# Reading the interface between a helical minibinder and thioredoxin

The starting design was a 73-residue minibinder that laid two helices against a eukaryotic thioredoxin, a small protein that reduces disulfide bonds.

Target sequence: MLSVATKEEFDSIIAETKTLIVVDFFATWCGPCRAIAPELERWSKAYEGEVLFLKIDVDENEDAAEEADISAMPSFHFYKNGEKIDEVVGANKDVIEGKIKELK

Starting binder sequence: SEREELEFLLRIIKEILREIRKAAHYLREFIRQHLPNGKGGDLKEAIEDMINFLSERAEELREIRDEVRERLQ

Structure prediction before any mutation:
């Protein structure tokens, strides 16, 4: 699962990737963020080649988090063909995986 | 030097913004865990007002940060 430390890198990946991208906006001090992280790692392997999984630490990559208007964590943003197409706020794995299957 | 002072100010702003993010997160978690769907009434509204207040202060700090960043270019 790819950590993206700068907004420039994030914007580049969004622009270049044609498959579904799932972006996990998290903070290290966020308990629900840590609790769902193993599931995201499993999904990253299970959907390899179909879905690209990114993670952004909002304290490390402030500019990307601000551009994305992140206010609650974890937040999951879904991108396809350079555009944000959906989001899920909160660590609800059934909702998140449902979106992955629908949008991939 | 002016550069060193502005760089120090950027670090101060970053630290304050981080603490605002933490406070807003924990206040939202409190609402979610203890005041779901119609619970809490005036207390829930007061907490939401505080979250909005923090968000407005964060925006003001980001504007200052952006001006300082511009001066450092």

On the binder's first helix, Lys14, Arg18 and Arg21 faced the target's acidic Asp59 and Glu62. Binder Arg21, Lys22, His25 and Tyr26 gathered around target Trp29, and binder Arg28 reached target Ser71. From the second helix, Arg62, Arg65 and Arg69 met the target's Asp63 and Glu66.

All structures, and all verdicts on whether binding rose, fell or held, were computed rather than measured. Each set of replacements was made in the best binder so far, called the working design, and compared with it.

## The acidic patch and its edges

The first design changed lysine 14 to aspartate, arginine 18 to serine, arginine 21 to glutamine and arginine 65 to leucine. The lysine had rested on target Glu62, and the arginines had formed salt bridges with target Asp59, Glu62 and Glu66. The predicted effect was strongly negative. No reliable pose emerged, probably because so much of the charge complementing those acids was gone.

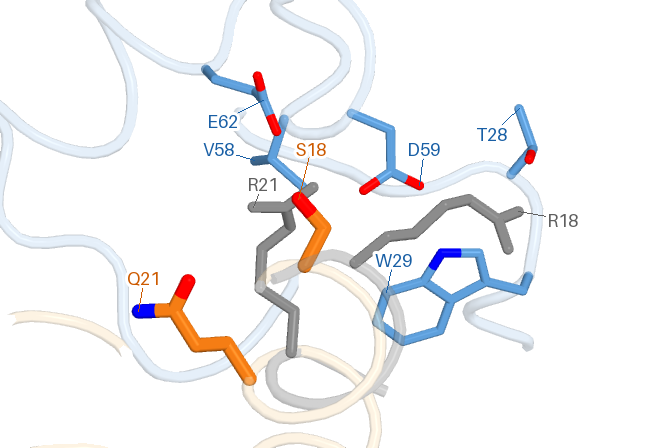
Arginine 21 to glutamine and arginine 18 to serine, overlaid on the earlier pose near target Trp29, Asp59 and Glu62, with old side chains gray, new ones orange and target residues blue. Each close-up shows one of several predicted models, with close polar atoms joined by dashes; a bond that most other predictions lack is treated as absent in the text.

On the second helix, arginine 62 to alanine and arginine 69 to lysine altered a contact with target Glu66 and a salt bridge to target Asp63. The design ranked far worse and could not be placed with confidence. Lysine kept the charge at 69, so its shorter reach or the loss of Arg62 may have mattered.

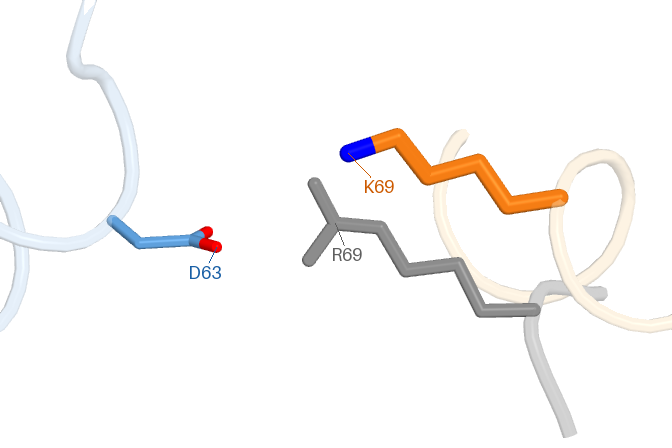
Arginine 69 to lysine, beside target Asp63.

Arginine 21 to alanine and lysine 22 to arginine changed two neighbors of target Trp29, the former also paired with target Asp59 and Glu62. This was expected to reduce affinity sharply, and the pose became uncertain. Alanine could neither cover the ring nor reach the acids, a plausible though unisolated cause.

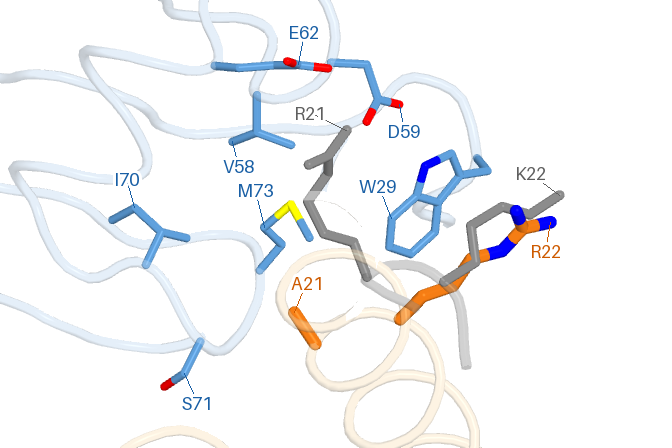
Arginine 21 to alanine and lysine 22 to arginine, near target Trp29, Asp59 and Glu62.

Next came lysine 22 to histidine, beside target Trp29, and arginine 65 to tyrosine, at the salt bridge to target Glu66. The pair was predicted to be highly deleterious. It gave no dependable arrangement, perhaps because two flexible cations had become largely neutral rings.

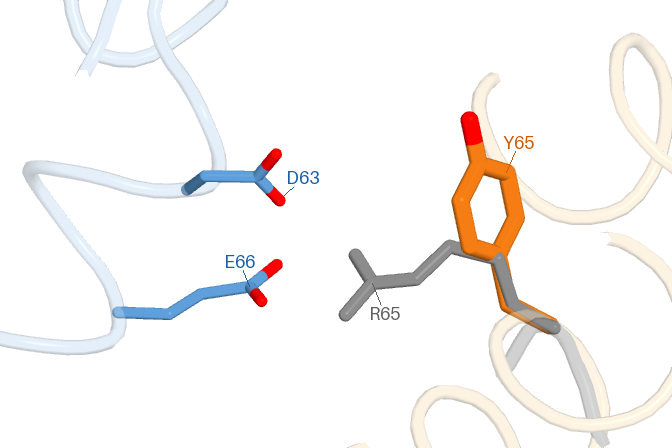
Arginine 65 to tyrosine, overlaid on the earlier pose by target Asp63 and Glu66.

## Around the target's Trp29

Alanine 24 to glutamine changed a position without steady contact, while histidine 25 to phenylalanine changed one lying against target Trp29 and Cys30. The result ranked better and became the working design. Phe25 kept both contacts and added target Pro32, binder Lys14 gained a salt bridge to target Glu62, and Gln24 found no steady partner. A more hydrophobic ring plausibly suited this nonpolar patch, although the two replacements were not tested apart.

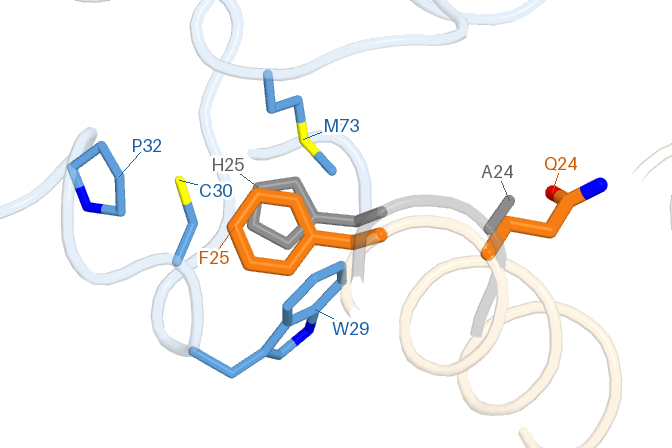
Histidine 25 to phenylalanine and alanine 24 to glutamine, with target Trp29, Cys30 and Pro32.

Another design combined lysine 22 to phenylalanine and phenylalanine 25 to methionine, both at target Trp29, with arginine 28 to lysine and arginine 69 to lysine, at target Ser71 and Asp63. Predicted affinity fell steeply, leaving no trustworthy pose. Keeping the general hydrophobicity or charge at three sites was apparently insufficient in this combination.

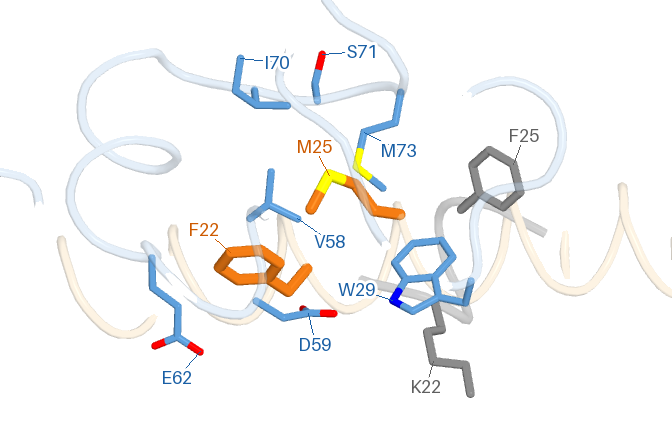
Phenylalanine 25 to methionine and lysine 22 to phenylalanine, near target Trp29 and Met73.

Phenylalanine 25 to methionine was also tried with leucine 17 to phenylalanine, arginine 18 to alanine and arginine 28 to valine. On the target, the old residues had respectively covered the Trp29 patch, grazed Glu62, paired with Asp59 and hydrogen-bonded to Ser71. The design ranked far worse, with its placement unresolved. Alanine and valine presumably could not replace the arginines' polar contacts.

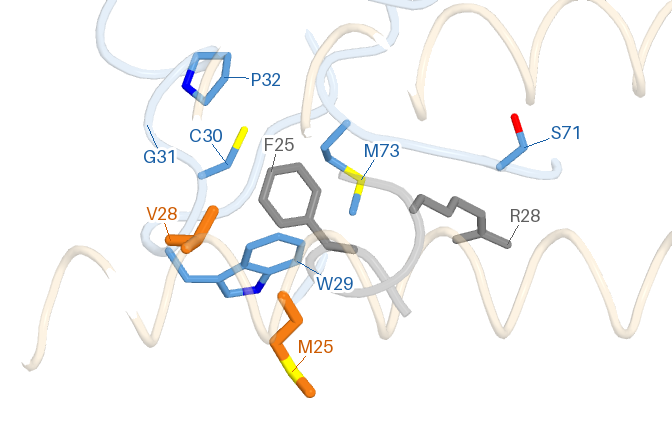
Phenylalanine 25 to methionine and arginine 28 to valine, with target Trp29, Pro32 and Ser71.

Arginine 21 to asparagine and lysine 22 to arginine, at target Trp29, accompanied arginine 62 to lysine and arginine 65 to proline, at target Glu66. The predicted effect was severely negative, and no convincing complex formed. Asparagine was probably too short for Arg21's salt bridges, and proline may have disrupted the second helix.

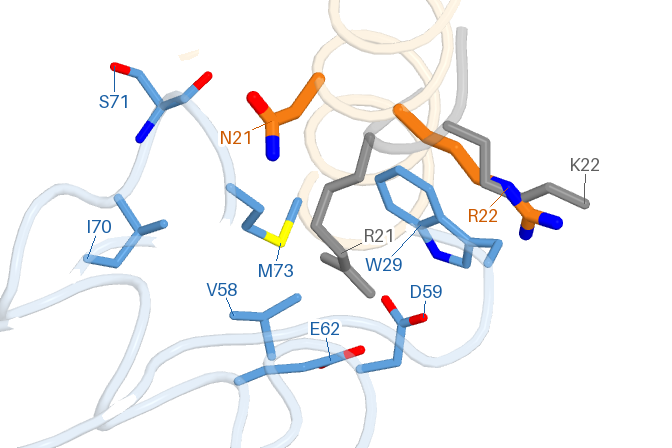
Arginine 21 to asparagine and lysine 22 to arginine, near target Trp29, Asp59 and Glu62.

## Along the first helix, from target Asp59 to Ser71

Leucine 17 to arginine and arginine 18 to phenylalanine replaced a residue skimming target Glu62 and one salt-bridged to target Asp59. Together they were predicted to be strongly deleterious, with no secure pose. Net charge was unchanged, suggesting that the location of the charge, or the added ring, mattered.

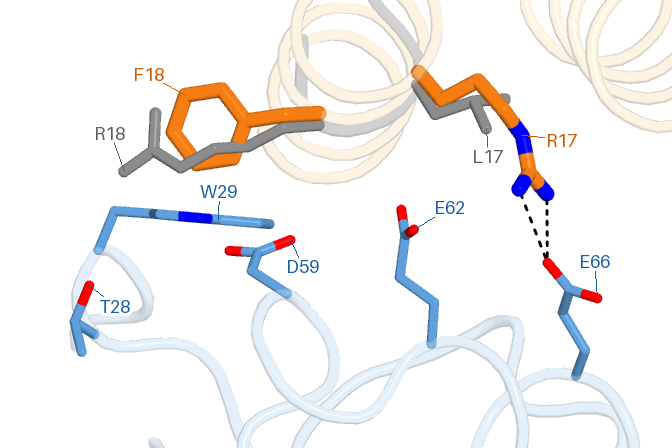
Arginine 18 to phenylalanine and leucine 17 to arginine, by target Asp59 and Glu62.

The following design changed arginine 18 to tyrosine, lysine 22 to glutamate, phenylalanine 25 to arginine and arginine 28 to tyrosine, a row that had run from target Asp59 across Trp29 to Ser71. It ranked far worse and lacked a reliable position. Putting an acid near the acidic patch and a charge on the nonpolar one were both likely liabilities.

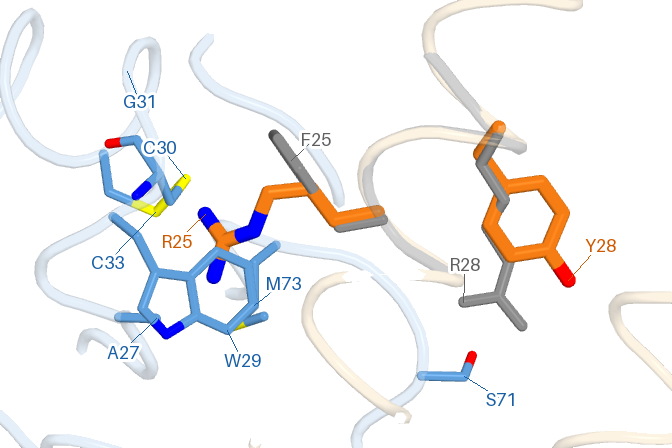
Arginine 28 to tyrosine and phenylalanine 25 to arginine, overlaid on the earlier pose near target Trp29, Cys30 and Ser71.

Lysine 14 to histidine and arginine 18 to leucine affected the salt bridges to target Glu62 and Asp59. They came with phenylalanine 25 to glutamine and arginine 28 to asparagine, at the target's Trp29 patch and Ser71. Affinity was expected to drop greatly. The binder adopted a different pose, with His14 against target Trp29 and Met73, Leu18 against target Ser71, and neither Gln25 nor Asn28 steadily engaged. The original side chains had probably helped hold the helix in register.

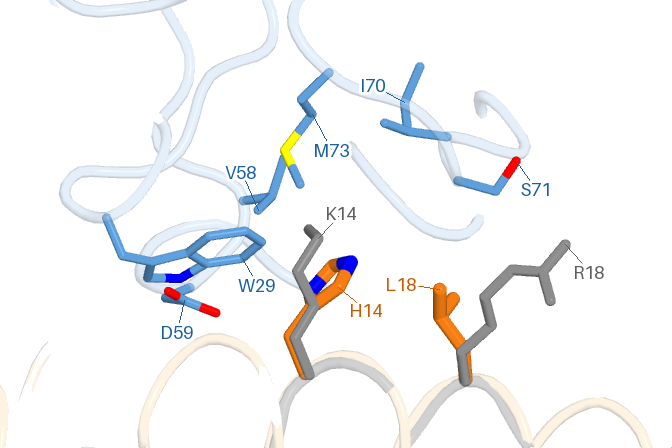
Lysine 14 to histidine and arginine 18 to leucine, with the old binder laid onto the new pose near target Trp29, Ser71 and Met73.

Lysine 22 to aspartate and phenylalanine 25 to methionine changed two residues leaning on target Trp29. The predicted effect was strongly negative, and the binding geometry was unclear. Aspartate may have been repelled by the target's acids. Every design with Met25 had fared badly, but each carried other replacements too.

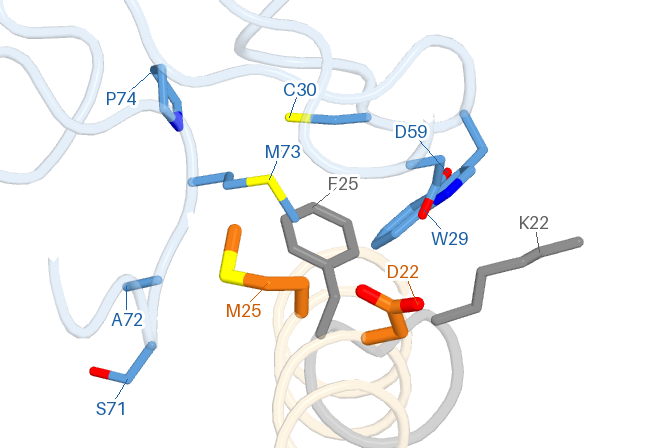
Phenylalanine 25 to methionine and lysine 22 to aspartate, with target Trp29, Cys30 and Asp59.

Arginine 18 to tryptophan and lysine 22 to glutamine replaced partners of target Asp59 and Trp29. This design ranked far worse, without a settled pose. Removing two positive charges likely weakened attraction to the acidic surface.

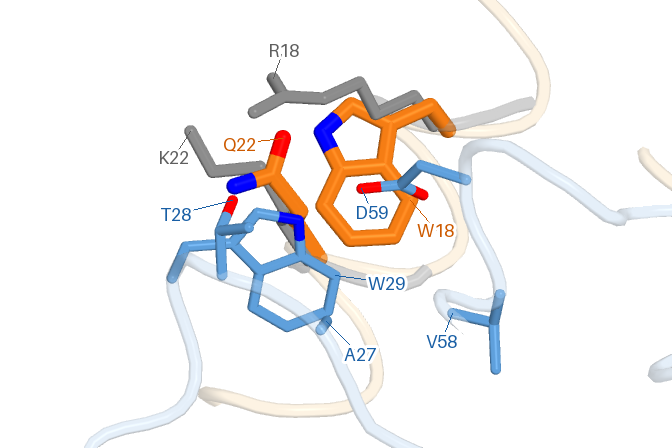
Arginine 18 to tryptophan and lysine 22 to glutamine, overlaid on the earlier pose by target Trp29 and Asp59.

## Arginine contacts on both helices

Arginine 28 to lysine and arginine 65 to histidine altered a hydrogen bond to the backbone of target Ser71 and a salt bridge to target Glu66. They were predicted to be highly deleterious. Lys28 kept the hydrogen bond but not the packing, while His65 lost steady contact and binder Arg62 took over the bridge. Farther away, binder Lys14 lost its bonds to target Asp59 and Glu62, and Phe25 lost target Pro32. Local changes seemed to have loosened the wider interface.

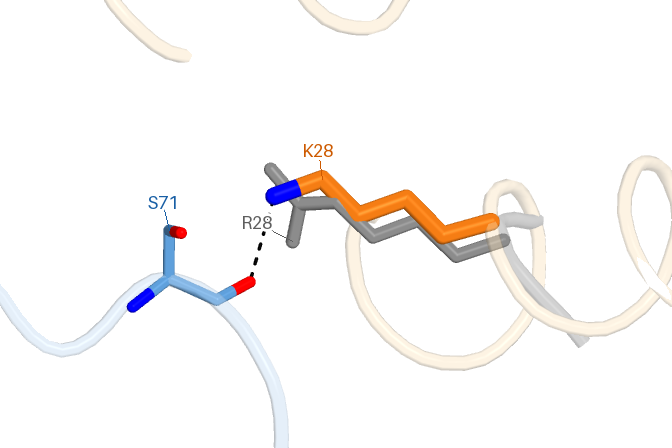
Arginine 28 to lysine, beside target Ser71.

Arginine 21 to isoleucine and arginine 28 to glutamate changed the residue spanning target Trp29, Asp59 and Glu62 and the one holding target Ser71. Modelled affinity fell sharply, and no pose was credible. Isoleucine could not form salt bridges, nor could a glutamate side chain normally donate a hydrogen bond, so either might have contributed.

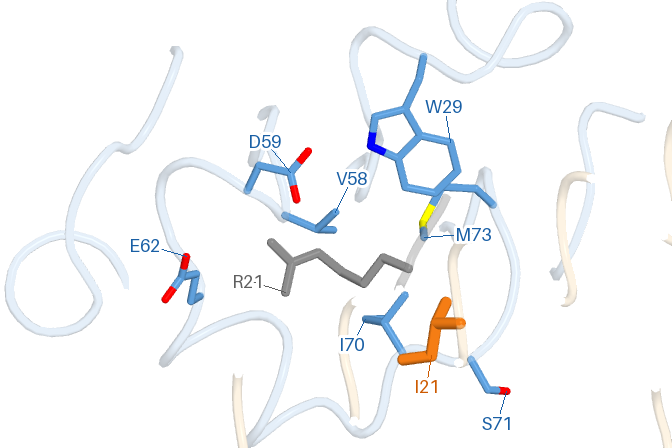
Arginine 21 to isoleucine, near target Trp29, Asp59 and Glu62.

Arginine 18 to tyrosine, arginine 21 to methionine, lysine 22 to glutamate and arginine 62 to methionine involved contacts with target Trp29, Asp59, Glu62 and Glu66. The combination ranked far worse and could not be positioned reliably. Trading four cations for three neutral residues and an acid probably spoiled the charge match.

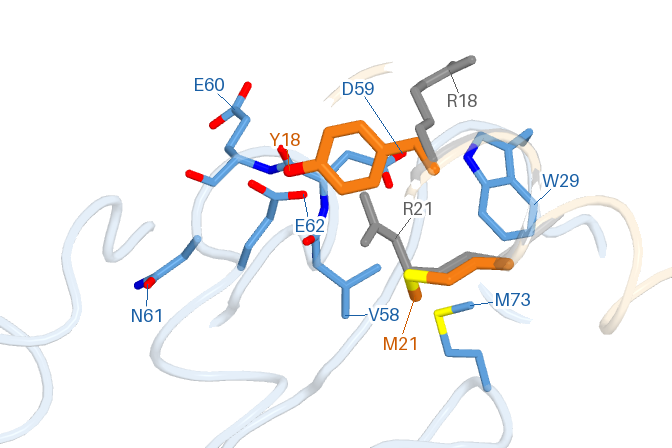
Arginine 21 to methionine and arginine 18 to tyrosine, overlaid on the earlier pose near target Trp29, Asp59 and Glu62.

## The rim and the central face

Arginine 18 to lysine, at a salt bridge to target Asp59, was joined by three replacements at sites without steady target contact: arginine 32 to alanine, methionine 50 to arginine and asparagine 52 to glutamate. The set was predicted to be beneficial, and all four entered the working design. Lys18 still lay against Asp59 but without the bridge, and the others remained unengaged. The contacts did not explain the gain.

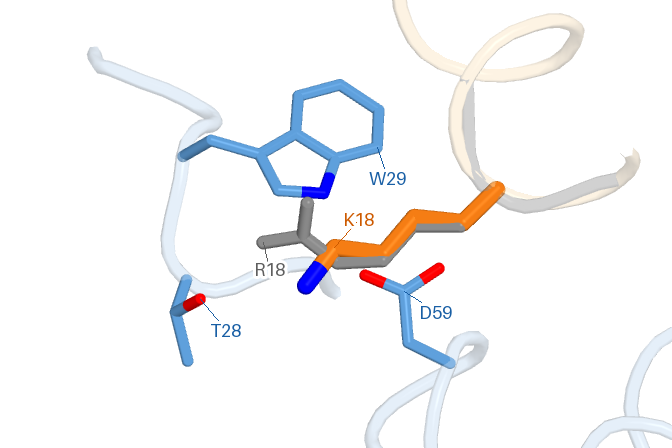
Arginine 18 to lysine, with target Thr28, Trp29 and Asp59.

Glutamate 7 to leucine, phenylalanine 8 to arginine, glutamate 29 to arginine and asparagine 37 to glycine, in the binder's loop, came next. Binder Glu29 had brushed target Pro32, and the rest had no steady partners. The predicted effect was about neutral, so the working design stayed unchanged. Arg29 settled against Pro32, but the fuller contact brought no evident net advantage.

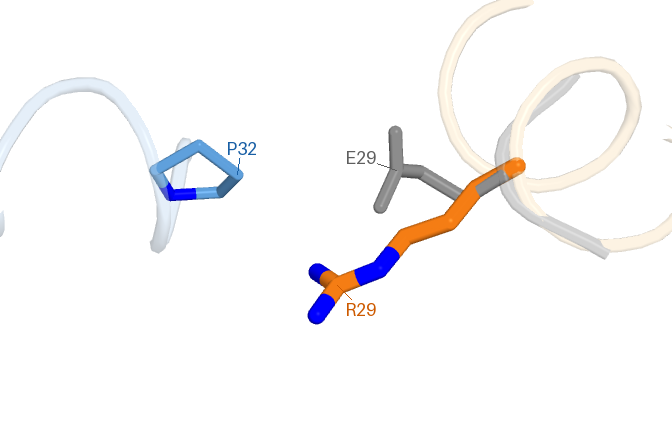
Glutamate 29 to arginine, beside target Pro32.

Lysine 14 to aspartate, arginine 21 to isoleucine and arginine 65 to methionine replaced salt-bridge partners of target Asp59, Glu62 and Glu66. With them came tyrosine 26 to phenylalanine, at a position by then only glancing target Trp29. The design was expected to reduce affinity greatly and yielded no dependable pose. Lost charge pairing on both helices was a likely reason.

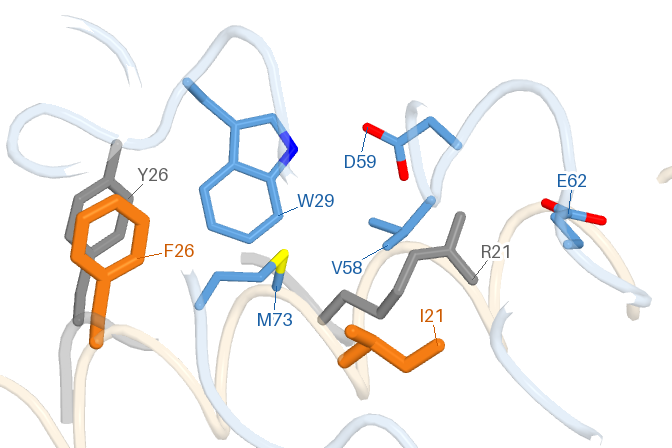
Arginine 21 to isoleucine and tyrosine 26 to phenylalanine, near target Trp29, Asp59 and Glu62.

## The whole interface

The best design carried Lys18, Gln24, Phe25, Ala32, Arg50 and Glu52. It ranked far better than the start, and its interface was predicted with confidence.

Final binder sequence: SEREELEFLLRIIKEILKEIRKAQFYLREFIAQHLPNGKGGDLKEAIEDRIEFLSERAEELREIRDEVRERLQ

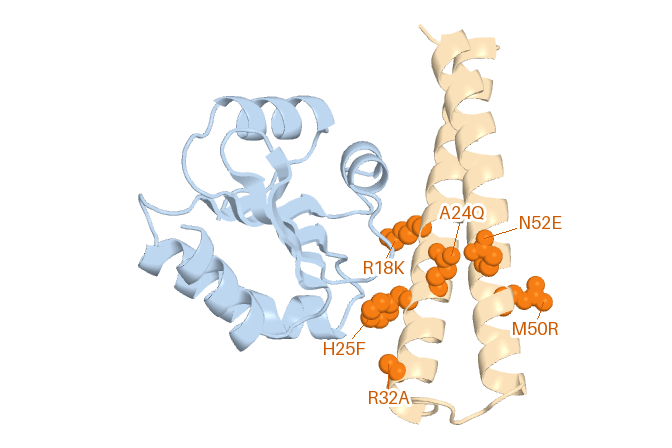
The final complex, with the target pale blue, the binder pale orange and side chains that differ from the start as orange spheres.

The predictions favored long, positively charged side chains across the target's acidic patch. Binder Lys14 held the target's Asp59 backbone and Glu62, while Arg21 bridged both acids and lay against target Trp29. Position 18 accommodated arginine or lysine beside target Asp59. On the second helix, Arg62 and Arg65 met target Glu66, and Arg69 paired with target Asp63.

Along the neighboring loops, the favored binder placed Lys22 on target Trp29, a hydrophobic ring at 25 across target Trp29, Cys30 and Pro32, and Arg28 at the backbone of target Ser71. Positions off the interface appeared more tolerant.

The predictions disfavored designs that neutralized or reversed the interface's positive charges, shortened Arg21 or gave up Phe25, and even lysine at 28 or 69 appeared only in poorly ranked designs. Because replacements always came in groups, the overall pattern was better supported than any single choice: a positive face over the acids, with an aromatic ring on the nonpolar patch beside them.